The target was a hydrogenase maturation protease from an Acidobacteriota bacterium, or possibly one domain of it.

Target sequence: MNKSGLTQHDGKALLIGIGNEWRGDDGVGILAARMIREAMIESLTVIEQSGDGAQLMEAWQGAGKVIIIDAMQSGAAPGAFRLMNAGQSPLPANILKGSSHTFGLVEAIELSRALGTLPRELFVYGIEGKQFEIGSALSAEAVKAAETLVAEFQKNV

The starting binder was an 87-residue miniprotein: SEKEKERLRMIKERAKVLAKHANRELREYAKEHGLEEVSEEDREKIKKKNKKAGKKVLNLMKRQNPGLFLDNGEDLELLYDLFDELF

The target's site combined hydrophobic residues (Met57, Phe103, Val106, Leu111, Leu115) with acidic ones (Asp52, Glu58, Glu107, Glu110), spread over helices and loops. The binder met it with its first two helices. All structures and changes in binding described here were computed, and none was checked by experiment. Each candidate added mutations to the baseline, the best binder so far, and was compared with it.

## Candidate 1: M10E+R14K+N50Y

In the binder, Met10 had no steady contact and Asn50 grazed the target's Leu115. Arg14 packed on the target's Phe103, hydrogen-bonded to the Thr102 backbone and formed a salt bridge with Glu107. The mutations were predicted to weaken binding greatly and were dropped. No reliable bound structure emerged, leaving the cause unclear.

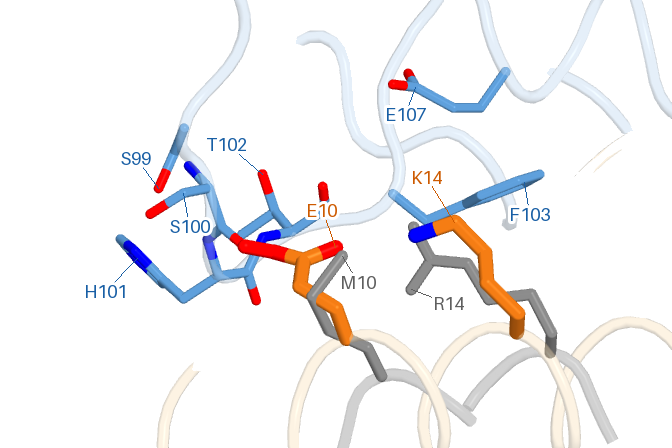
R14K and M10E near target residues Thr102, Phe103 and Glu107, with old side chains gray, new ones orange and the target blue. Here and below, any dashes link polar atoms that lie close in one sampled model; the text goes by what most predictions agree on, which may be fewer bonds.

## Candidate 2: N50Q

This mutation lengthened the binder's Asn50, which brushed the target's Leu115. It was predicted to diminish binding sharply, and the baseline stood. Gln50 touched Leu115 just as lightly, while packing on the target's Phe103, Glu107 and Thr117 thinned and a Met57 contact appeared. The local contacts did not explain so large an effect.

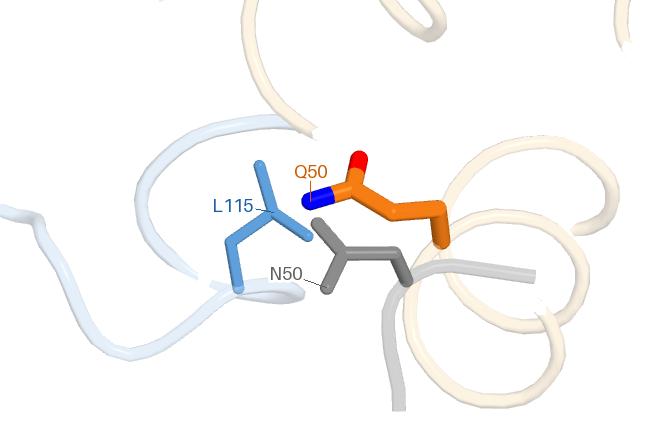
N50Q beside the target's Leu115.

## Candidate 3: R9E+E13R

The binder's Arg9 skimmed the target's His101 and Thr102, while Glu13 packed on Phe103 near the like-charged Asp52. The pair was predicted to strengthen binding and became the baseline. Arg13 formed a salt bridge with Asp52, Glu9 had no steady contact, and other binder residues engaged the target's His101. Relieving repulsion may have helped, but neither mutation was tested alone.

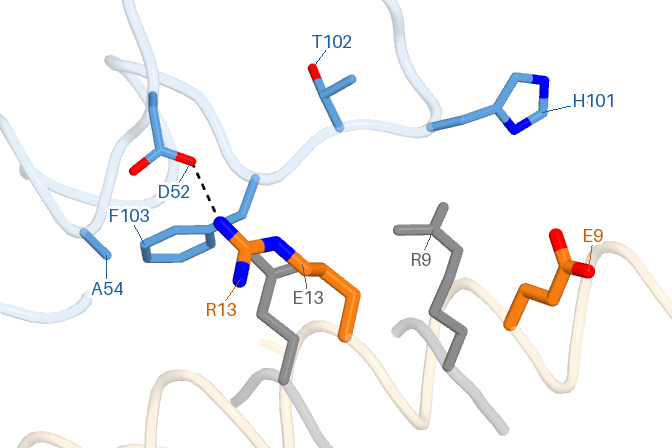
E13R and R9E near the target's Asp52, His101, Thr102 and Phe103.

## Candidate 4: R14L

The binder's Arg14 hydrogen-bonded to the target's His101 and Thr102 backbone, packed on Phe103 and paired with Glu107. Leucine was predicted to boost binding and was carried forward. It kept only the Phe103 contact, while the binder's Arg13 joined it there and Met10 moved from the target's His101 to Thr102. Burying a charged group costs water interactions, so a nonpolar side chain may have suited the aromatic ring better.

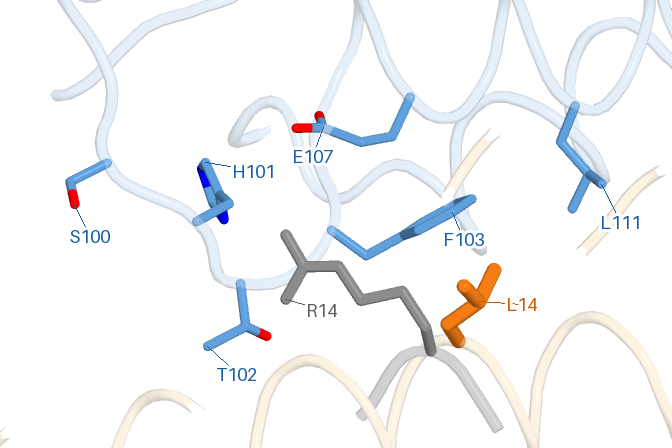
R14L with the target's Thr102, Phe103, Glu107 and Leu111.

## Candidate 5: A53G+L60Y

The binder's Ala53 packed on the target's Ala114 and Leu115, and Leu60 on Val106, Glu107 and Glu110. Together the mutations were predicted to destabilize the complex, and they were set aside. Gly53 made only faint contacts and Tyr60 lost Glu107, though some packing appeared elsewhere. Glycine's missing methyl group, its poor fit in helices or tyrosine's bulk could have been responsible.

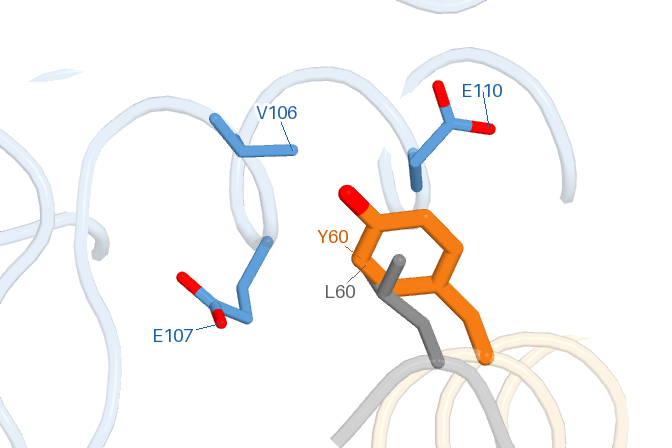
L60Y against the target's Val106, Glu107 and Glu110.

## Candidate 6: Y80F

Tyr80, in the binder's third helix, had no steady target contact. Removing its hydroxyl was predicted to leave binding essentially unchanged, so the baseline remained. Phe80 also stayed off the interface, which probably explained the indifference.

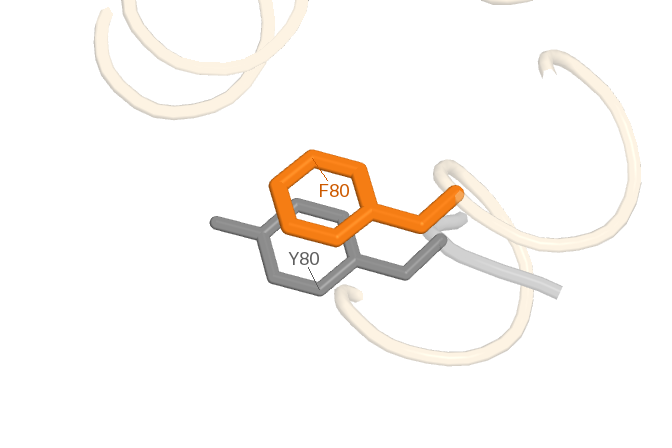
Y80F, with no target residue close enough to draw.

## Candidate 7: L60M

The binder's Leu60 lay against the target's Val106, Glu107 and Glu110. Predicted binding was about the same with methionine, which was not adopted. Met60 kept all three partners, suggesting that a flexible hydrophobic chain of similar size could cover the same surface.

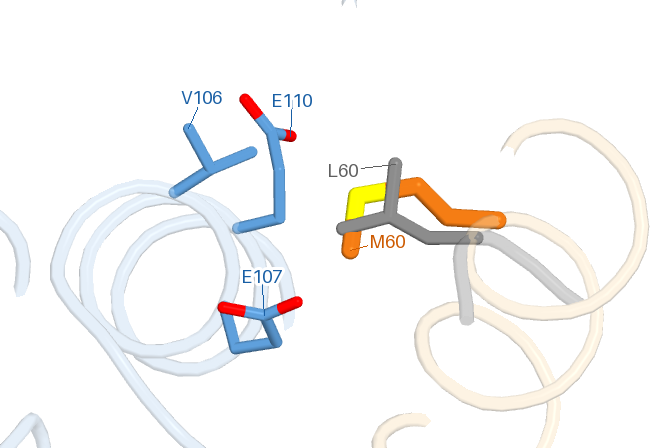
L60M against the target's Val106, Glu107 and Glu110.

## Candidate 8: G54M+M61K

In the binder's second helix, Gly54 just reached the target's Leu111 and Met61 packed on Glu107. The pair was predicted to destabilize the complex severely and was discarded. Met54 found no steady contact, although Lys61 gained a salt bridge to Glu107 and a hydrogen bond to the target's Thr102 backbone. The binder's Arg13 left Phe103. Crowding at position 54 or burial of the lysine may have outweighed the new bonds.

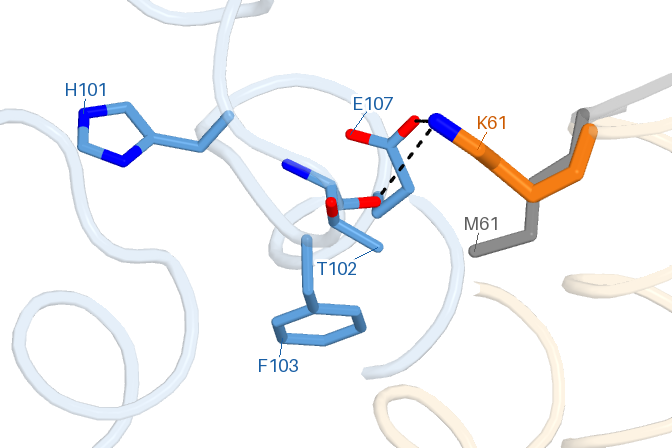
M61K near the target's Thr102, Phe103 and Glu107.

## Candidate 9: N50D+K56P

The binder's Asn50 and Lys56 lightly touched the target's Leu115 and Ala114, respectively. A large loss of binding was predicted, and neither mutation was kept. Asp50 packed on Leu115, while Pro56 stayed marginal. Proline disrupts helical hydrogen bonding, and a carboxylate suits a leucine neighbor poorly, so either could have contributed.

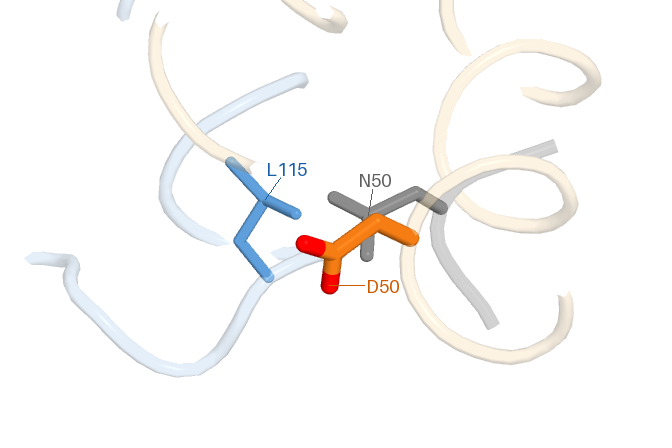
N50D beside the target's Leu115.

## Candidate 10: M10K+R13E+M61I

The binder's Met10 packed on the target's Thr102, Arg13 engaged Asp52 and Phe103, and Met61 rested on Glu107. These mutations were predicted to diminish binding greatly, leaving the baseline in place. Lys10 loosened from Thr102, and Glu13 brought a like charge near Asp52. Ile61 kept Glu107, but the binder's Val57 and Leu60 lost it. Poorer packing was a plausible cause, though no single mutation could be blamed.

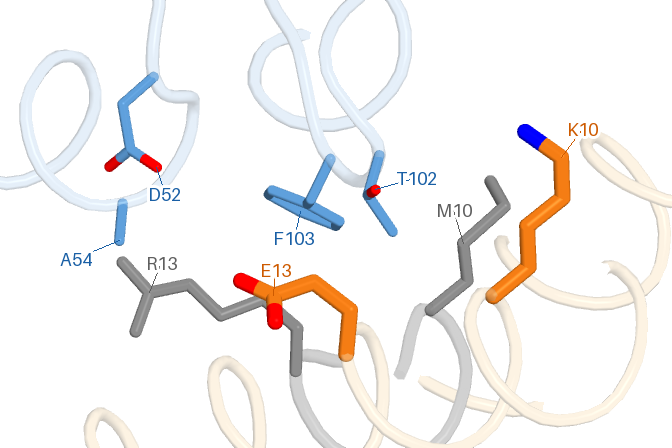
R13E and M10K near the target's Asp52, Thr102 and Phe103.

## Candidate 11: E9N+R13A+R24H

The binder's Glu9 and Arg24 grazed the target's Thr102 and Gln61, respectively, while Arg13 paired with Asp52 and packed on Phe103. Little change in binding was predicted, and the baseline was retained. Asn9 remained peripheral, Ala13 lost the salt bridge, and His24 hydrogen-bonded to Gln61. Either the bridge mattered little or other changes offset its loss.

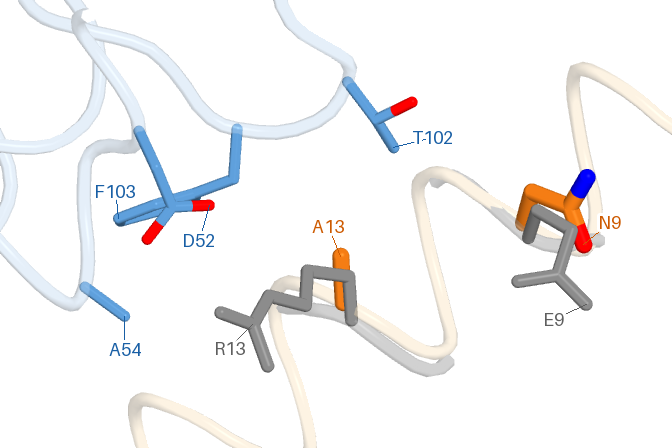
R13A and E9N near the target's Asp52, Thr102 and Phe103.

## Candidate 12: L18R+K20E

The binder's Leu18 packed on the target's Leu111, and Lys20 formed a salt bridge with Glu58. The mutations were predicted to weaken binding drastically and were abandoned. The model found no dependable binding arrangement. Placing a charge against leucine and an acid opposite another acid were both plausible causes.

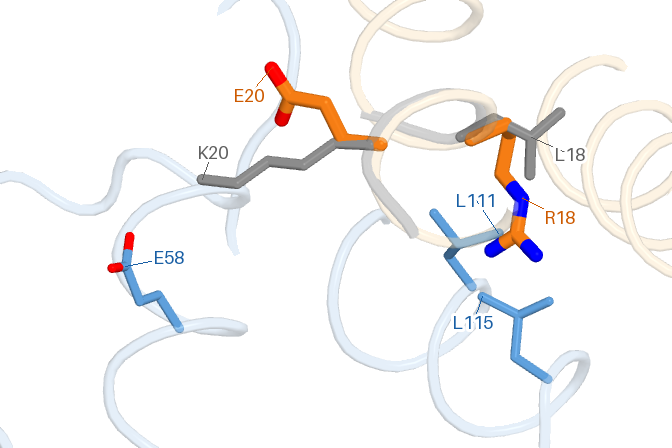
L18R and K20E laid onto the earlier design's pose, near the target's Glu58, Leu111 and Leu115.

## Candidate 13: R24E

In the baseline, the binder's Arg24 only brushed the target's Gln61. Reversing its charge was predicted to have little effect on binding, and the mutation was not kept. Glu24 made no steady contact, consistent with a tolerant position at the rim.

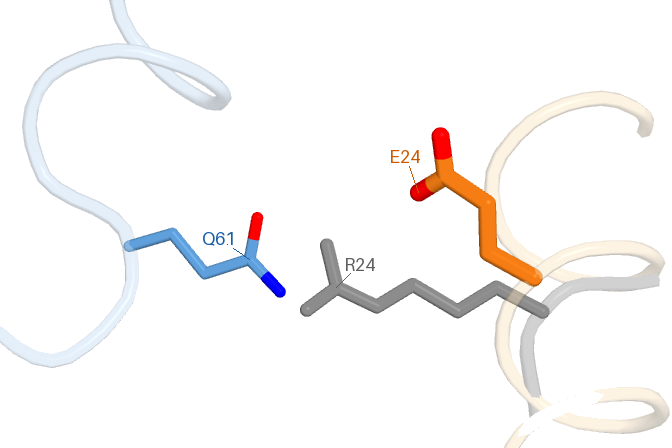
R24E near the target's Gln61.

## Candidate 14: R24E+L60P

Here the binder's Arg24, lightly touching the target's Gln61, changed along with Leu60, which covered Val106, Glu107 and Glu110. The combination was predicted to destabilize the complex strongly and went no further. Glu24 still grazed Gln61, but Pro60 had no steady contact and the binder shifted. Because R24E alone was neutral, proline was the likely cause, removing packing and probably distorting the helix.

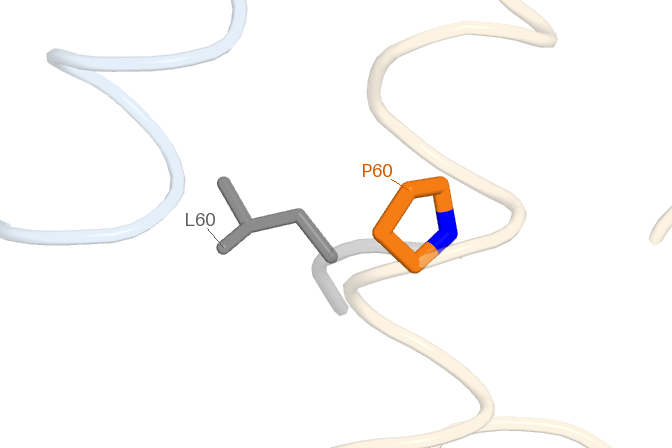
L60P, with the old binder laid onto the new pose and no target residue close enough to draw.

## Candidate 15: R13E+N50H+Q64R

The binder's Arg13 engaged the target's Asp52 and Phe103, Asn50 grazed Leu115, and Gln64 skimmed Ala93, Asn94, Val106 and Glu107. The trio was predicted to stabilize the complex and became the baseline. Arg64 hydrogen-bonded to the target's Ala93 and Ile95 backbone, packed on Ala93 and Val106, and formed a salt bridge with Glu107. His50 packed on Leu115, and Glu13 on Phe103. The gains at positions 50 and 64 may have outweighed renewed repulsion from Asp52, though neither was isolated.

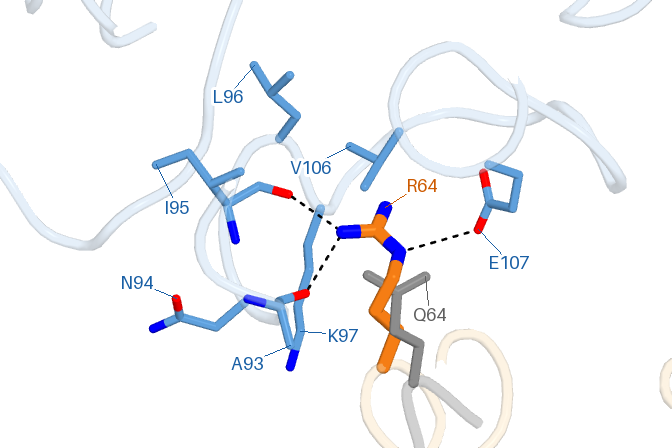
Q64R with the target's Ala93, Ile95, Val106 and Glu107.

## Candidate 16: M10L+Y80F

The binder's Met10 packed on the target's Thr102, while Tyr80 lay off the interface. Binding was predicted to hold steady, and the baseline stayed. Phe80 made no steady contact, and Leu10 added the target's His101. However, the binder's Leu14 lost Phe103 and Arg64 lost a hydrogen bond, so gains and losses may have balanced.

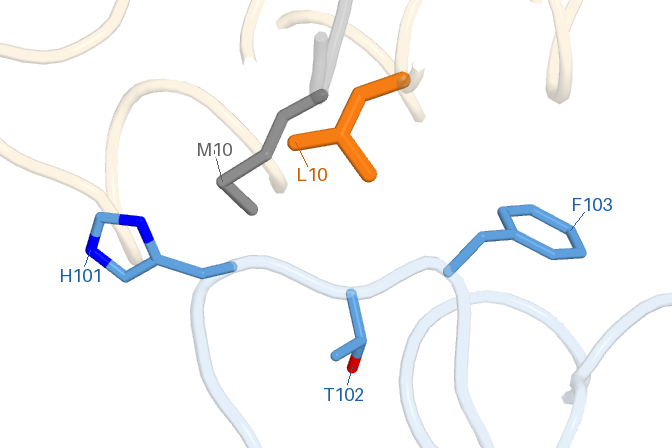
M10L near the target's His101, Thr102 and Phe103.

## What the predictions favored

The best design was candidate 15, which differed from the start by R9E+R14L+N50H+Q64R. It was predicted to bind far more strongly than the start, with a confidently modelled interface.

Final sequence: SEKEKERLEMIKELAKVLAKHANRELREYAKEHGLEEVSEEDREKIKKKHKKAGKKVLNLMKRRNPGLFLDNGEDLELLYDLFDELF

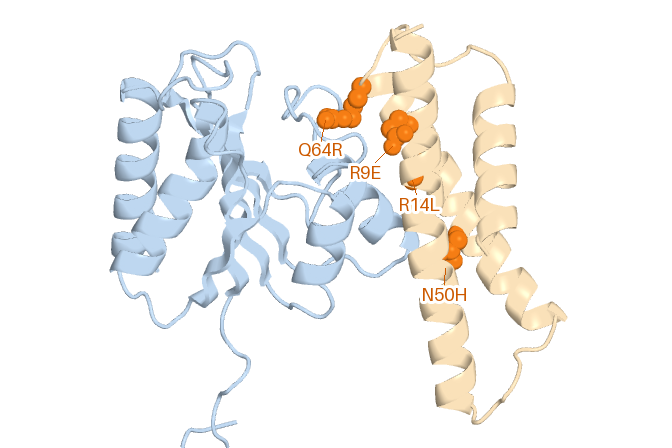
The final complex, with the target pale blue, the binder pale orange and side chains that differ from the start as orange spheres.

The predictions favored a hydrophobic center, with the binder's Leu14, Val17, Leu18, Ala53 and Val57 covering the target's Phe103, Leu111, Ala114 and Leu115. Leucine at position 14 was the only gain traced to a single mutation. Binder positions 10 and 60 accepted leucine or methionine, and His21 and His50 added packing on the target's Leu115.

Around that center, the favored design placed the binder's Lys20 opposite the target's Glu58, and Arg64 between Glu107 and the loop backbone at Ala93 and Ile95. Binder positions 13, 24 and 80 appeared more tolerant, and salt bridges alone did not guarantee a predicted gain.

The predictions argued against glutamine at binder position 50 and proline in the second helix. Less certainly, since these mutations came in groups, they disfavored charges at positions 10, 18 and 61, an acid at 20, glycine at 53 and added bulk at 54 or 60.